# Editing a nanobody against a bacterial ABM domain-containing protein

The target is a bacterial ABM domain-containing protein: MSVLVILELNANPGKGKDITDFLRDELKHTRGWDNCNTITVNANQEDPDNLVFVEDWDSKEQYEKYLAWRTEKGDIEQLVSLLSGPPSIRYFDNQGV

The starting nanobody is: EVQLVESGGGVVQPGGSLRLSCAASGFTFSSYAMYWYRQAAGIERELIAAIYRSGITQYVDSVKGRFTISRDNSENTMYLQMNSLRAEDTGLYYCARNENPYSFFDHKGNLIWGQGTLVTVSS

Folding the sequences together gives this model.
């Protein structure tokens, strides 16, 4: 059963672009995971340092395997160093409407 | 079994200081991001500070400059130094850990919690 993942980040002032520049190459790899269906990164029109990732994965378990891989490589810690607060992750089930 | 035990709460005057401790056992402490939450009466628990595996720290605006989160991996203990306390800081303070070492903060409550320690700031 697929899962929608909403990840929200608040970058340090002026660092939102640094995050999206970093992600430009890194998301090519993410999109190559068999279980990653779609991923988009969206900047808040009124605060470009506020970013929302909208992700569709085959399951929460598969997303967590991907996160484990990123964590072991140090990518998560690099990302959080650019943030002004903790990231937020929410998981949603498709309601079929 | 995973356990998180908070201590160091008490009654303090406005402008005072307290240091909270969170003793952890039953897991590899150094592998997890750790969090402090607080809960005022009638309000949902709110995140106030985070400390990651690398030692990177983050704070909500209401405590920045007043509270300092830290960890000692050799003692399996996380700390919260609270300075310049205000009446609105009164509440139960909980330490928390993510369900998995790679999970981010999850609004749906997949955290593992301690029992809480009470902080009362009263004039």
């Amino acid at each position: 059963m697929s899962v929608l993942v909403i990840l929200e980040l608040n970058a340090n002032p002026g660092k939102g672009k640094d995050i999206t520049d970093f992600l430009r190459d890194e998301l090519k790899h993410t999109r190559g995971w068999d279980n990653c269906n779609t991923i988009t990164v969206n900047a808040n029109q009124e605060d470009p340092d506020n970013l929302v990732f909208v992700e569709d994965w085959d399951s929460k378990e598969q997303y967590e395997k991907y996160l484990a891989w990123r964590t072991e490589k140090g990518d998560i810690e690099q990302l959080v160093s650019l943030l002004s607060g903790p990231p937020s992750i929410r998981y949603f089930d498709n309601q079929g409407v | 079994e995973v356990q998180l035990v908070e201590s160091g709460g008490g009654v303090v005057q406005p402008g005072g200081s307290l240091r909270l401790s969170c003793a952890a056992s039953g897991f590899t402490f150094s592998s997890y991001a750790m969090y402090w939450y607080r809960q005022a009466a009638g309000i949902e628990r709110e995140l106030i500070a985070a400390i990651y595996r690398s030692g990177i720290t983050q704070y909500v605006d209401s405590v920045k400059g007043r509270f300092t989160i830290s960890r000692d991996n050799s003692e399996n203990t996380m700390y919260l130094q609270m300075n310049s306390l205000r009446a609105e800081d009164t509440g139960l303070y909980y330490c928390a850990r993510n369900e998995n070492p790679y999970s981010f903060f999850d609004h749906k409550g997949n955290l593992i919690w301690g029992q809480g320690t009470l902080v009362t700031v009263s004039s």

All structures and outcomes here are computed predictions, and none has been checked by experiment.

## 1. What does Tyr52Ala do in CDR2?

Tyr52Ala removes a ring that rests against the target's Glu77 and Val80. Computed binding falls far below that of the start, which remains the working design. The variant has no reliable predicted pose, possibly because alanine is too small to cover this stretch of helix.

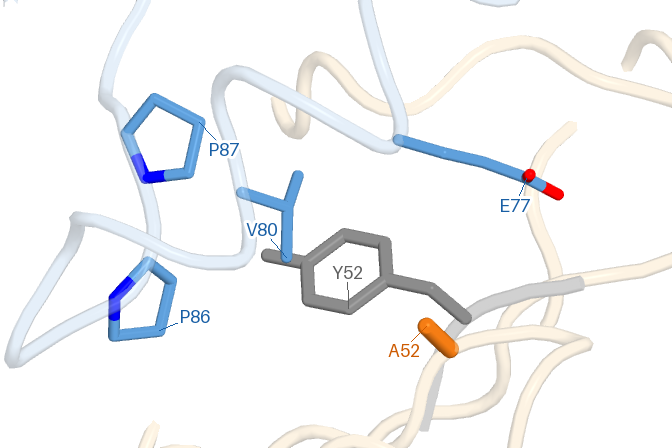
Tyr52Ala, with the old side chain gray, the new one orange, and target residues including Glu77 and Val80 blue. These views use one predicted model apiece and draw its polar contacts as dashes; the text goes by what most predictions agree on, which may be fewer bonds.

## 2. How do Ala50Lys and Tyr102Phe fare together?

Ala50 in CDR2 grazes the target's Pro86, while Tyr102 in CDR3 lies against its Glu64, Leu67 and Ala68. The variant scores far below the working design and cannot be placed with confidence. Crowding by the long, charged lysine or loss of the tyrosine hydroxyl could be responsible.

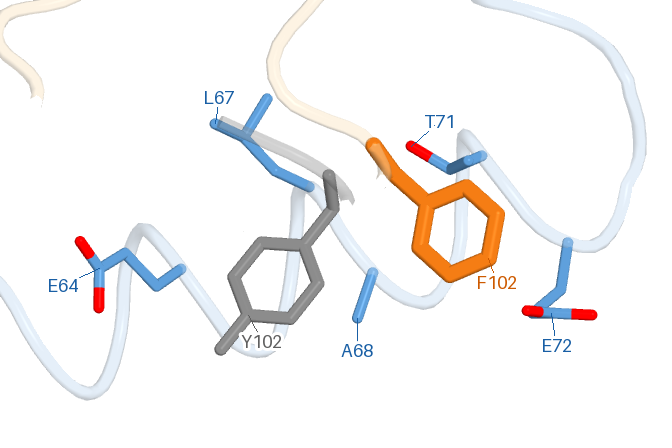
Tyr102Phe, overlaid on the earlier pose, with target Glu64, Leu67 and Ala68.

## 3. What about Gln58Tyr with His107Trp?

Gln58 in CDR2 hydrogen-bonds to the target backbone at Val80 and Gly85 and rests on Gly85 and Pro86. His107 in CDR3 touches target Ser88 and Arg90. With both enlarged, computed binding goes down sharply. No dependable pose emerges, and either new ring may be too bulky.

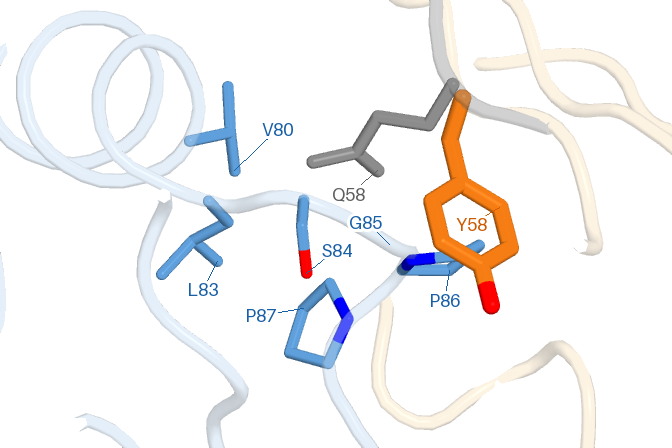
Gln58Tyr, overlaid on the earlier pose, with target Val80, Gly85 and Pro86.

## 4. What follows from Tyr52Phe and Phe104Met?

Tyr52, beside target Glu77 and Val80, loses its hydroxyl. Phe104 in CDR3 gives up a ring that contacts the target's hydrophobic Leu7, Ile76, Pro87 and Ile89. This pair scores below the working design. Its pose is uncertain, so the contacts cannot show which edit matters.

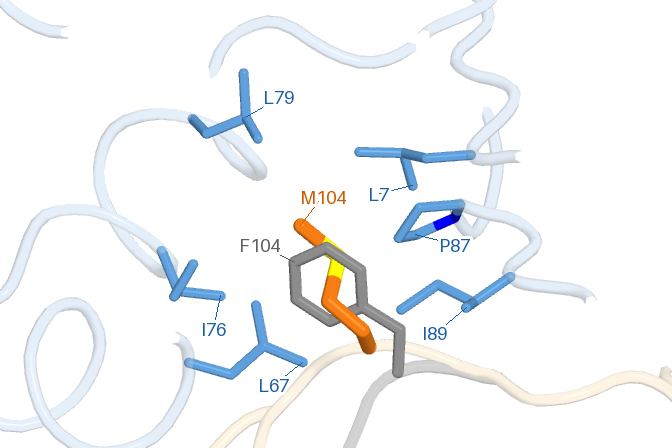
Phe104Met with target Leu7, Ile76, Pro87 and Ile89.

## 5. Where do Tyr52Trp and His107Leu land?

Tyr52Trp enlarges the ring next to target Glu77 and Val80, and His107Leu replaces the one next to target Ser88 and Arg90. Computed binding is about unchanged, and neither edit is kept. Tryptophan covers target Val80 and Pro87, while leucine only brushes Pro86 and Pro87. A large aromatic seems able to stand in for Tyr52.

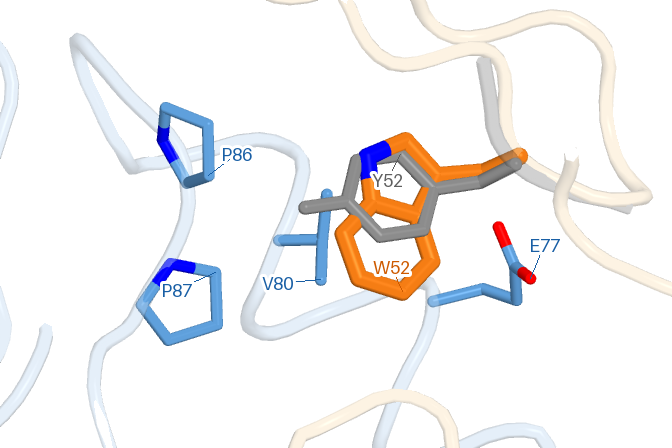
Tyr52Trp with target Glu77, Val80 and Pro87.

## 6. How does CDR3 respond to Phe104Ile and Asp106Pro?

Phe104 sits on target Leu7, Ile76, Pro87 and Ile89, and Asp106 touches target Tyr91. Replacing both sends computed binding up by a wide margin, making this the working design.

Ile104 keeps only target Ile76, and Pro106 skims Pro87 and Ile89. However, the binder's unedited Phe105 now reaches target Leu7, Leu67 and Ile76. The edits probably reshape the loop, with proline restricting its backbone, so that a neighboring ring takes over the hydrophobic patch. Neither can be credited alone.

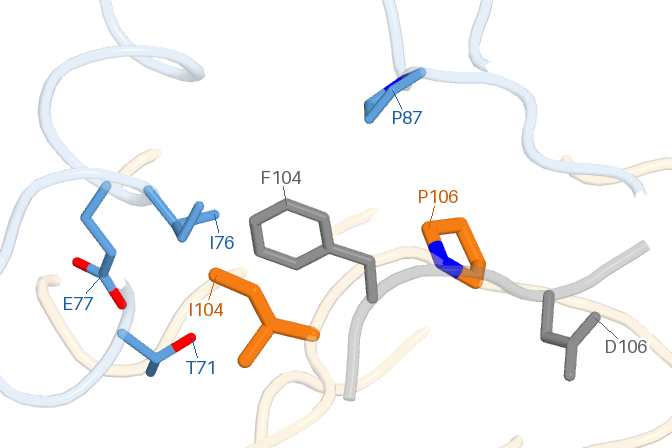
Phe104Ile and Asp106Pro, with the old binder overlaid on the new pose, near target Ile76 and Pro87.

## 7. What does Gln58Phe do by itself?

Gln58Phe replaces the amide that bonds to the target backbone at Val80 and Gly85. The variant scores far below the working design and lacks a trustworthy pose. Phenylalanine cannot form those bonds, and its rigid ring may fit poorly against the target loop, as tyrosine's may in variant 3.

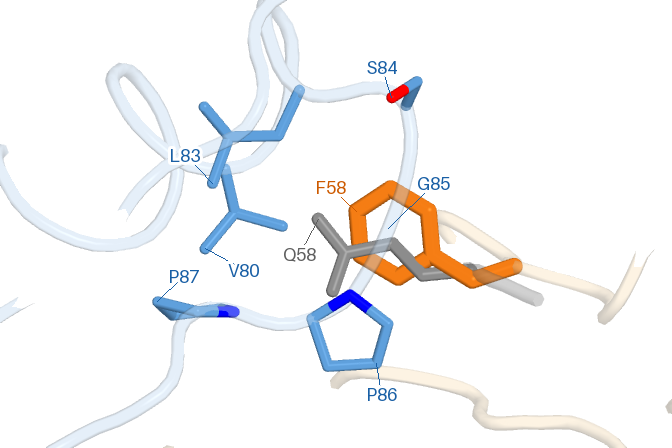
Gln58Phe with target Val80, Gly85 and Pro86.

## 8. What comes of Ser103Asn and Ile104Pro?

In CDR3, Ser103 scarcely reaches target Glu64, and Ile104 leans on target Ile76. Computed binding goes up, and both edits join the working design. Asn103 hydrogen-bonds to target Glu64 and Tyr91 and touches Leu67. Pro104 retains the Ile76 contact, though the binder's Ile56 leaves target Glu77. The gain could reflect the amide's longer reach, a stiffer loop, or both.

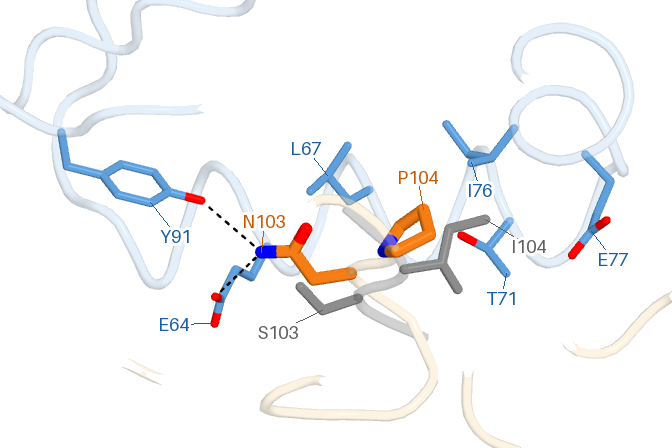
Ser103Asn and Ile104Pro with target Glu64, Leu67, Ile76 and Tyr91.

## 9. How does His107Met compare?

His107 now lies against the target's strand residues Ile89 and Tyr91. With methionine there, the variant scores below the working design. Met107 touches target Lys60 and Tyr91 but leaves Ile89, suggesting that the flat ring fits this strand better than a flexible chain.

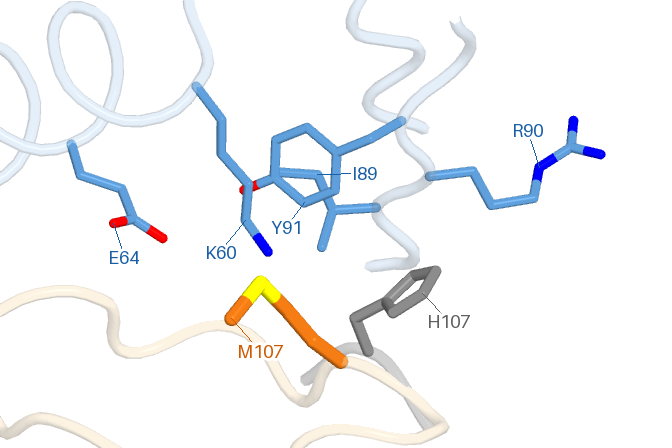
His107Met with target Lys60, Ile89 and Tyr91.

## 10. What happens with Gln58Leu and Pro106Glu?

Gln58 bonds to the target backbone, while Pro106 lightly touches target Pro87 and Ile89. Computed binding holds roughly level, so the working design stays.

Leu58 rests on target Leu83, Gly85 and Pro86. Glu106 forms a salt bridge with target Lys60 but sits near the like-charged Glu64. Gains and losses may cancel at each position.

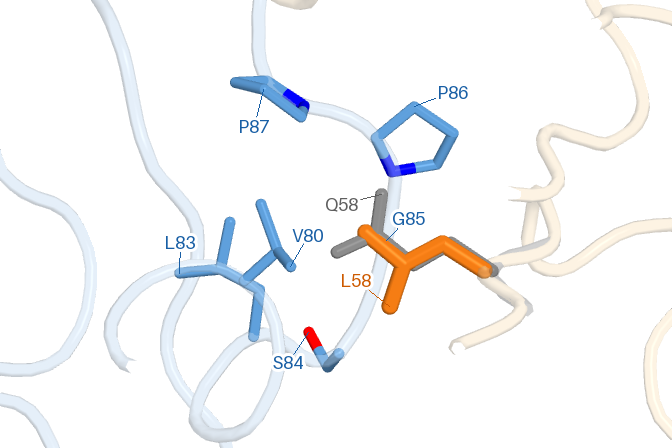
Gln58Leu with target Leu83, Gly85 and Pro86.

## 11. What do Tyr59Met and Phe105Val change?

Tyr59 in CDR2 grazes the target loop from Ser84 to Pro86. Phe105 in CDR3 nestles among target Leu7, Leu67, Ile76, Pro87 and Ile89. Computed binding goes down steeply.

Met59 is as peripheral as the tyrosine, but Val105 reaches only target Pro87 and Ile89, and the binder's Asn103 loses its hold on target Glu64 and Leu67. An underfilled hydrophobic patch is the likelier cause, although the edits are not separated.

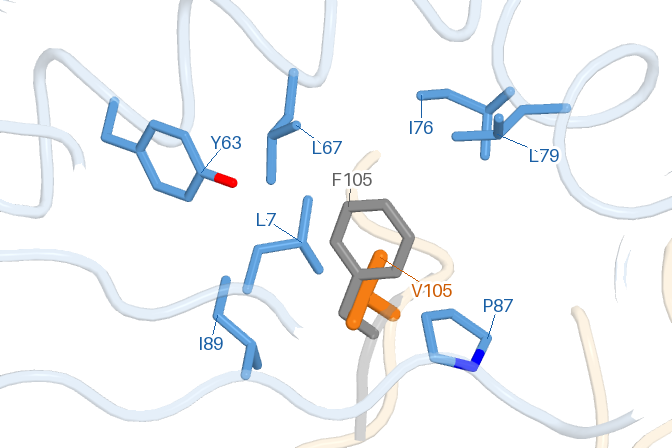
Phe105Val with target Leu7, Leu67, Ile76 and Ile89.

## 12. How does CDR2 take Tyr52Leu and Ile56His?

Both old residues touch target Val80, and Ile56 also meets target Ser81. The result scores below the working design. The replacements keep those partners, but the binder's Gln58 and Tyr102 lose hydrogen bonds to target Val80 and Thr71, respectively. The new shapes may shift how the nanobody sits.

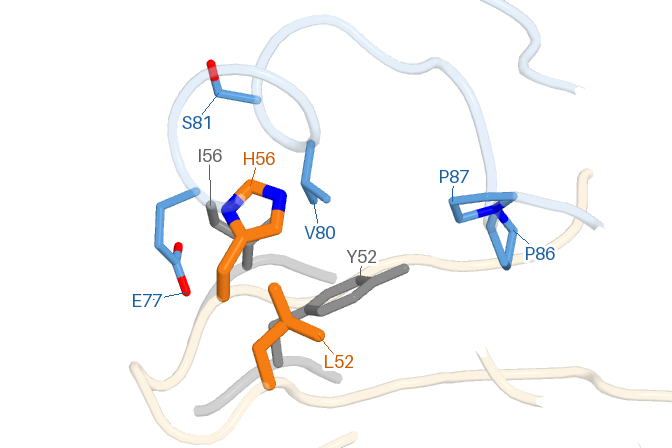
Tyr52Leu and Ile56His with target Val80 and Ser81.

## 13. Where do Tyr52Arg and Phe105Met lead?

These edits replace the ring on target Val80 and the ring in the target's hydrophobic patch. The variant lands far below the working design. Arg52 makes only glancing contact, and Met105 holds target Leu7, Pro87 and Ile89 but misses Leu67 and Ile76. Poorer packing at either site could explain the drop.

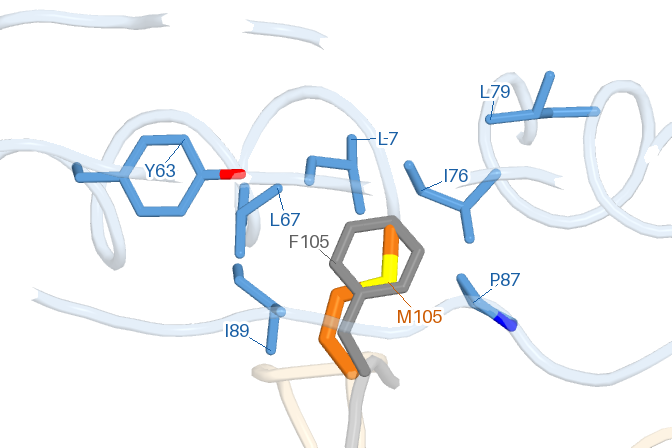
Phe105Met with target Leu7, Leu67, Ile76 and Ile89.

## 14. What is the effect of Ile56Ser?

Ile56Ser puts a small polar residue where CDR2 meets target Val80 and Ser81. Computed binding goes down. Serine loses both contacts and merely brushes target Glu77, so isoleucine's nonpolar bulk probably helps cover the helix.

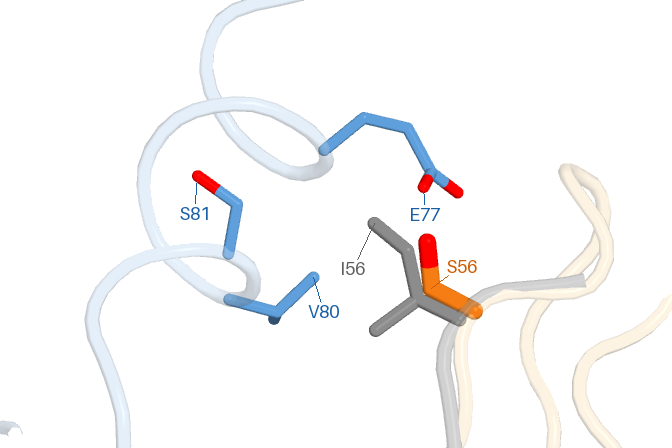
Ile56Ser with target Glu77, Val80 and Ser81.

## 15. How do Gln58Asn and Asn103Ser score?

Both edits shorten hydrogen-bonding side chains: Gln58 reaches the target backbone, and Asn103 reaches target Glu64 and Tyr91. The variant scores about even with the working design and is not adopted.

Asn58 stays on target Gly85 and Pro86 without the bonds, Ser103 has no lasting contact, and the binder's Ser54 adds packing against target Glu77. The lost bonds appear less important than the structure suggests.

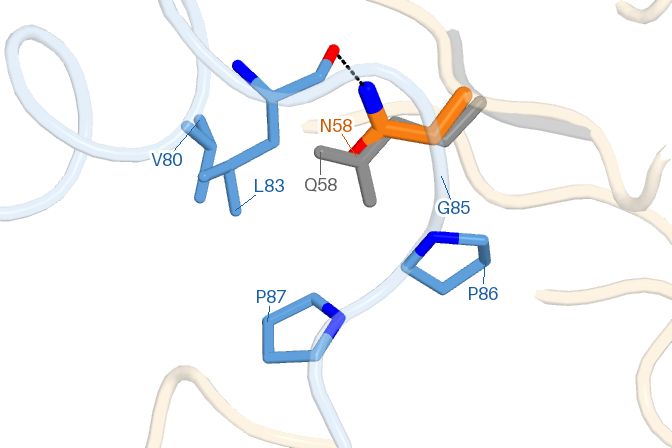
Gln58Asn with target Val80, Gly85 and Pro86.

## 16. What about Asn103Gly with His107Ser?

Asn103 engages target Glu64, Leu67 and Tyr91, while His107 covers target Ile89 and Tyr91. Trimming both takes computed binding down. Gly103 has no steady partner, and Ser107 hardly reaches the strand. Since variant 15 tolerates losing Asn103's contacts, glycine's flexibility or the missing histidine ring seems the more plausible cause.

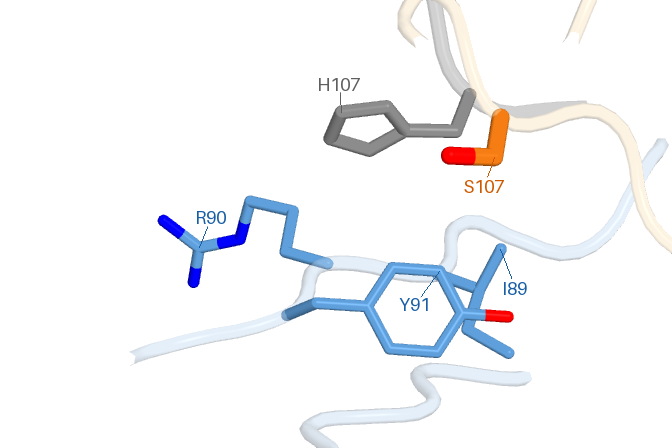
His107Ser with target Ile89, Arg90 and Tyr91.

## 17. What does reversing a charge with Glu99Arg do?

Glu99 in CDR3 sits near the target's Glu64, another negative residue. The variant scores above the working design and replaces it. Arg99 makes no consistent contact, so relief of charge repulsion is the likely reason. Nearby, the binder's Asn100 gains a hydrogen bond to target Glu64, Asn103 adds packing there, and Tyr102 reaches target Glu72.

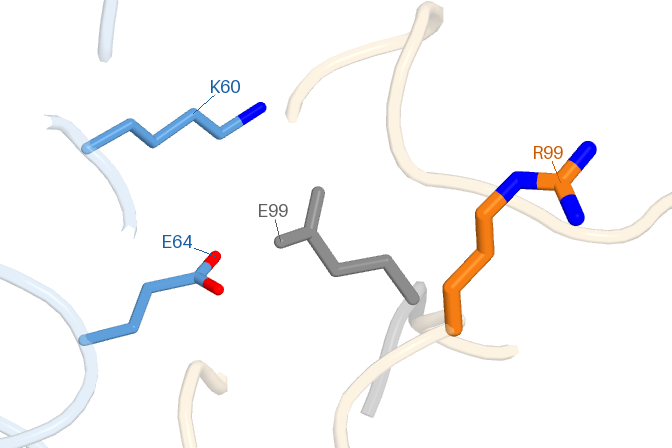
Glu99Arg with target Lys60 and Glu64.

## What does this target want from a binder?

The best design carries Glu99Arg, Ser103Asn, Phe104Pro and Asp106Pro. It scores far above the start and has a confidently predicted interface.

Its sequence is: EVQLVESGGGVVQPGGSLRLSCAASGFTFSSYAMYWYRQAAGIERELIAAIYRSGITQYVDSVKGRFTISRDNSENTMYLQMNSLRAEDTGLYYCARNRNPYNPFPHKGNLIWGQGTLVTVSS

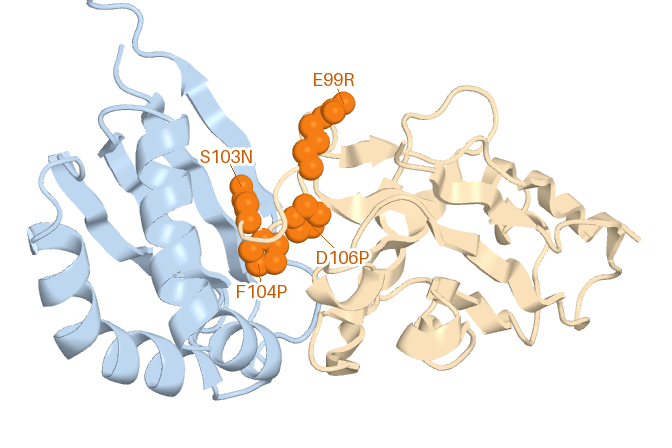
The final complex, with the target pale blue, the binder pale orange, and side chains that differ from the start as orange spheres.

In CDR3, the predictions favor a large hydrophobic ring, Phe105, on the target patch formed by Leu7, Leu67, Ile76, Pro87 and Ile89. Flanking prolines may help present it, though position 106 also accepts glutamate in a paired edit. The binder's Tyr102 lies along the target helix at Ala68, Thr71 and Glu72, and His107 is preferred over methionine against target Ile89 and Tyr91. Neutral polar side chains at 100 and 103 suit target Glu64, although Asn103's bonds appear dispensable.

In CDR2, they favor a large aromatic at 52 and nonpolar bulk at 56 around target Val80, with Arg53 and Ser54 hydrogen-bonding to target Glu77. Position 58 suits a medium-sized side chain: glutamine, or leucine or asparagine in paired edits.

The predictions argue against an aromatic ring at 58, small residues at 52 or 56, and a negative charge at 99. Both variants that give up the ring at 105 also lose much of their computed binding, though each carries a second edit.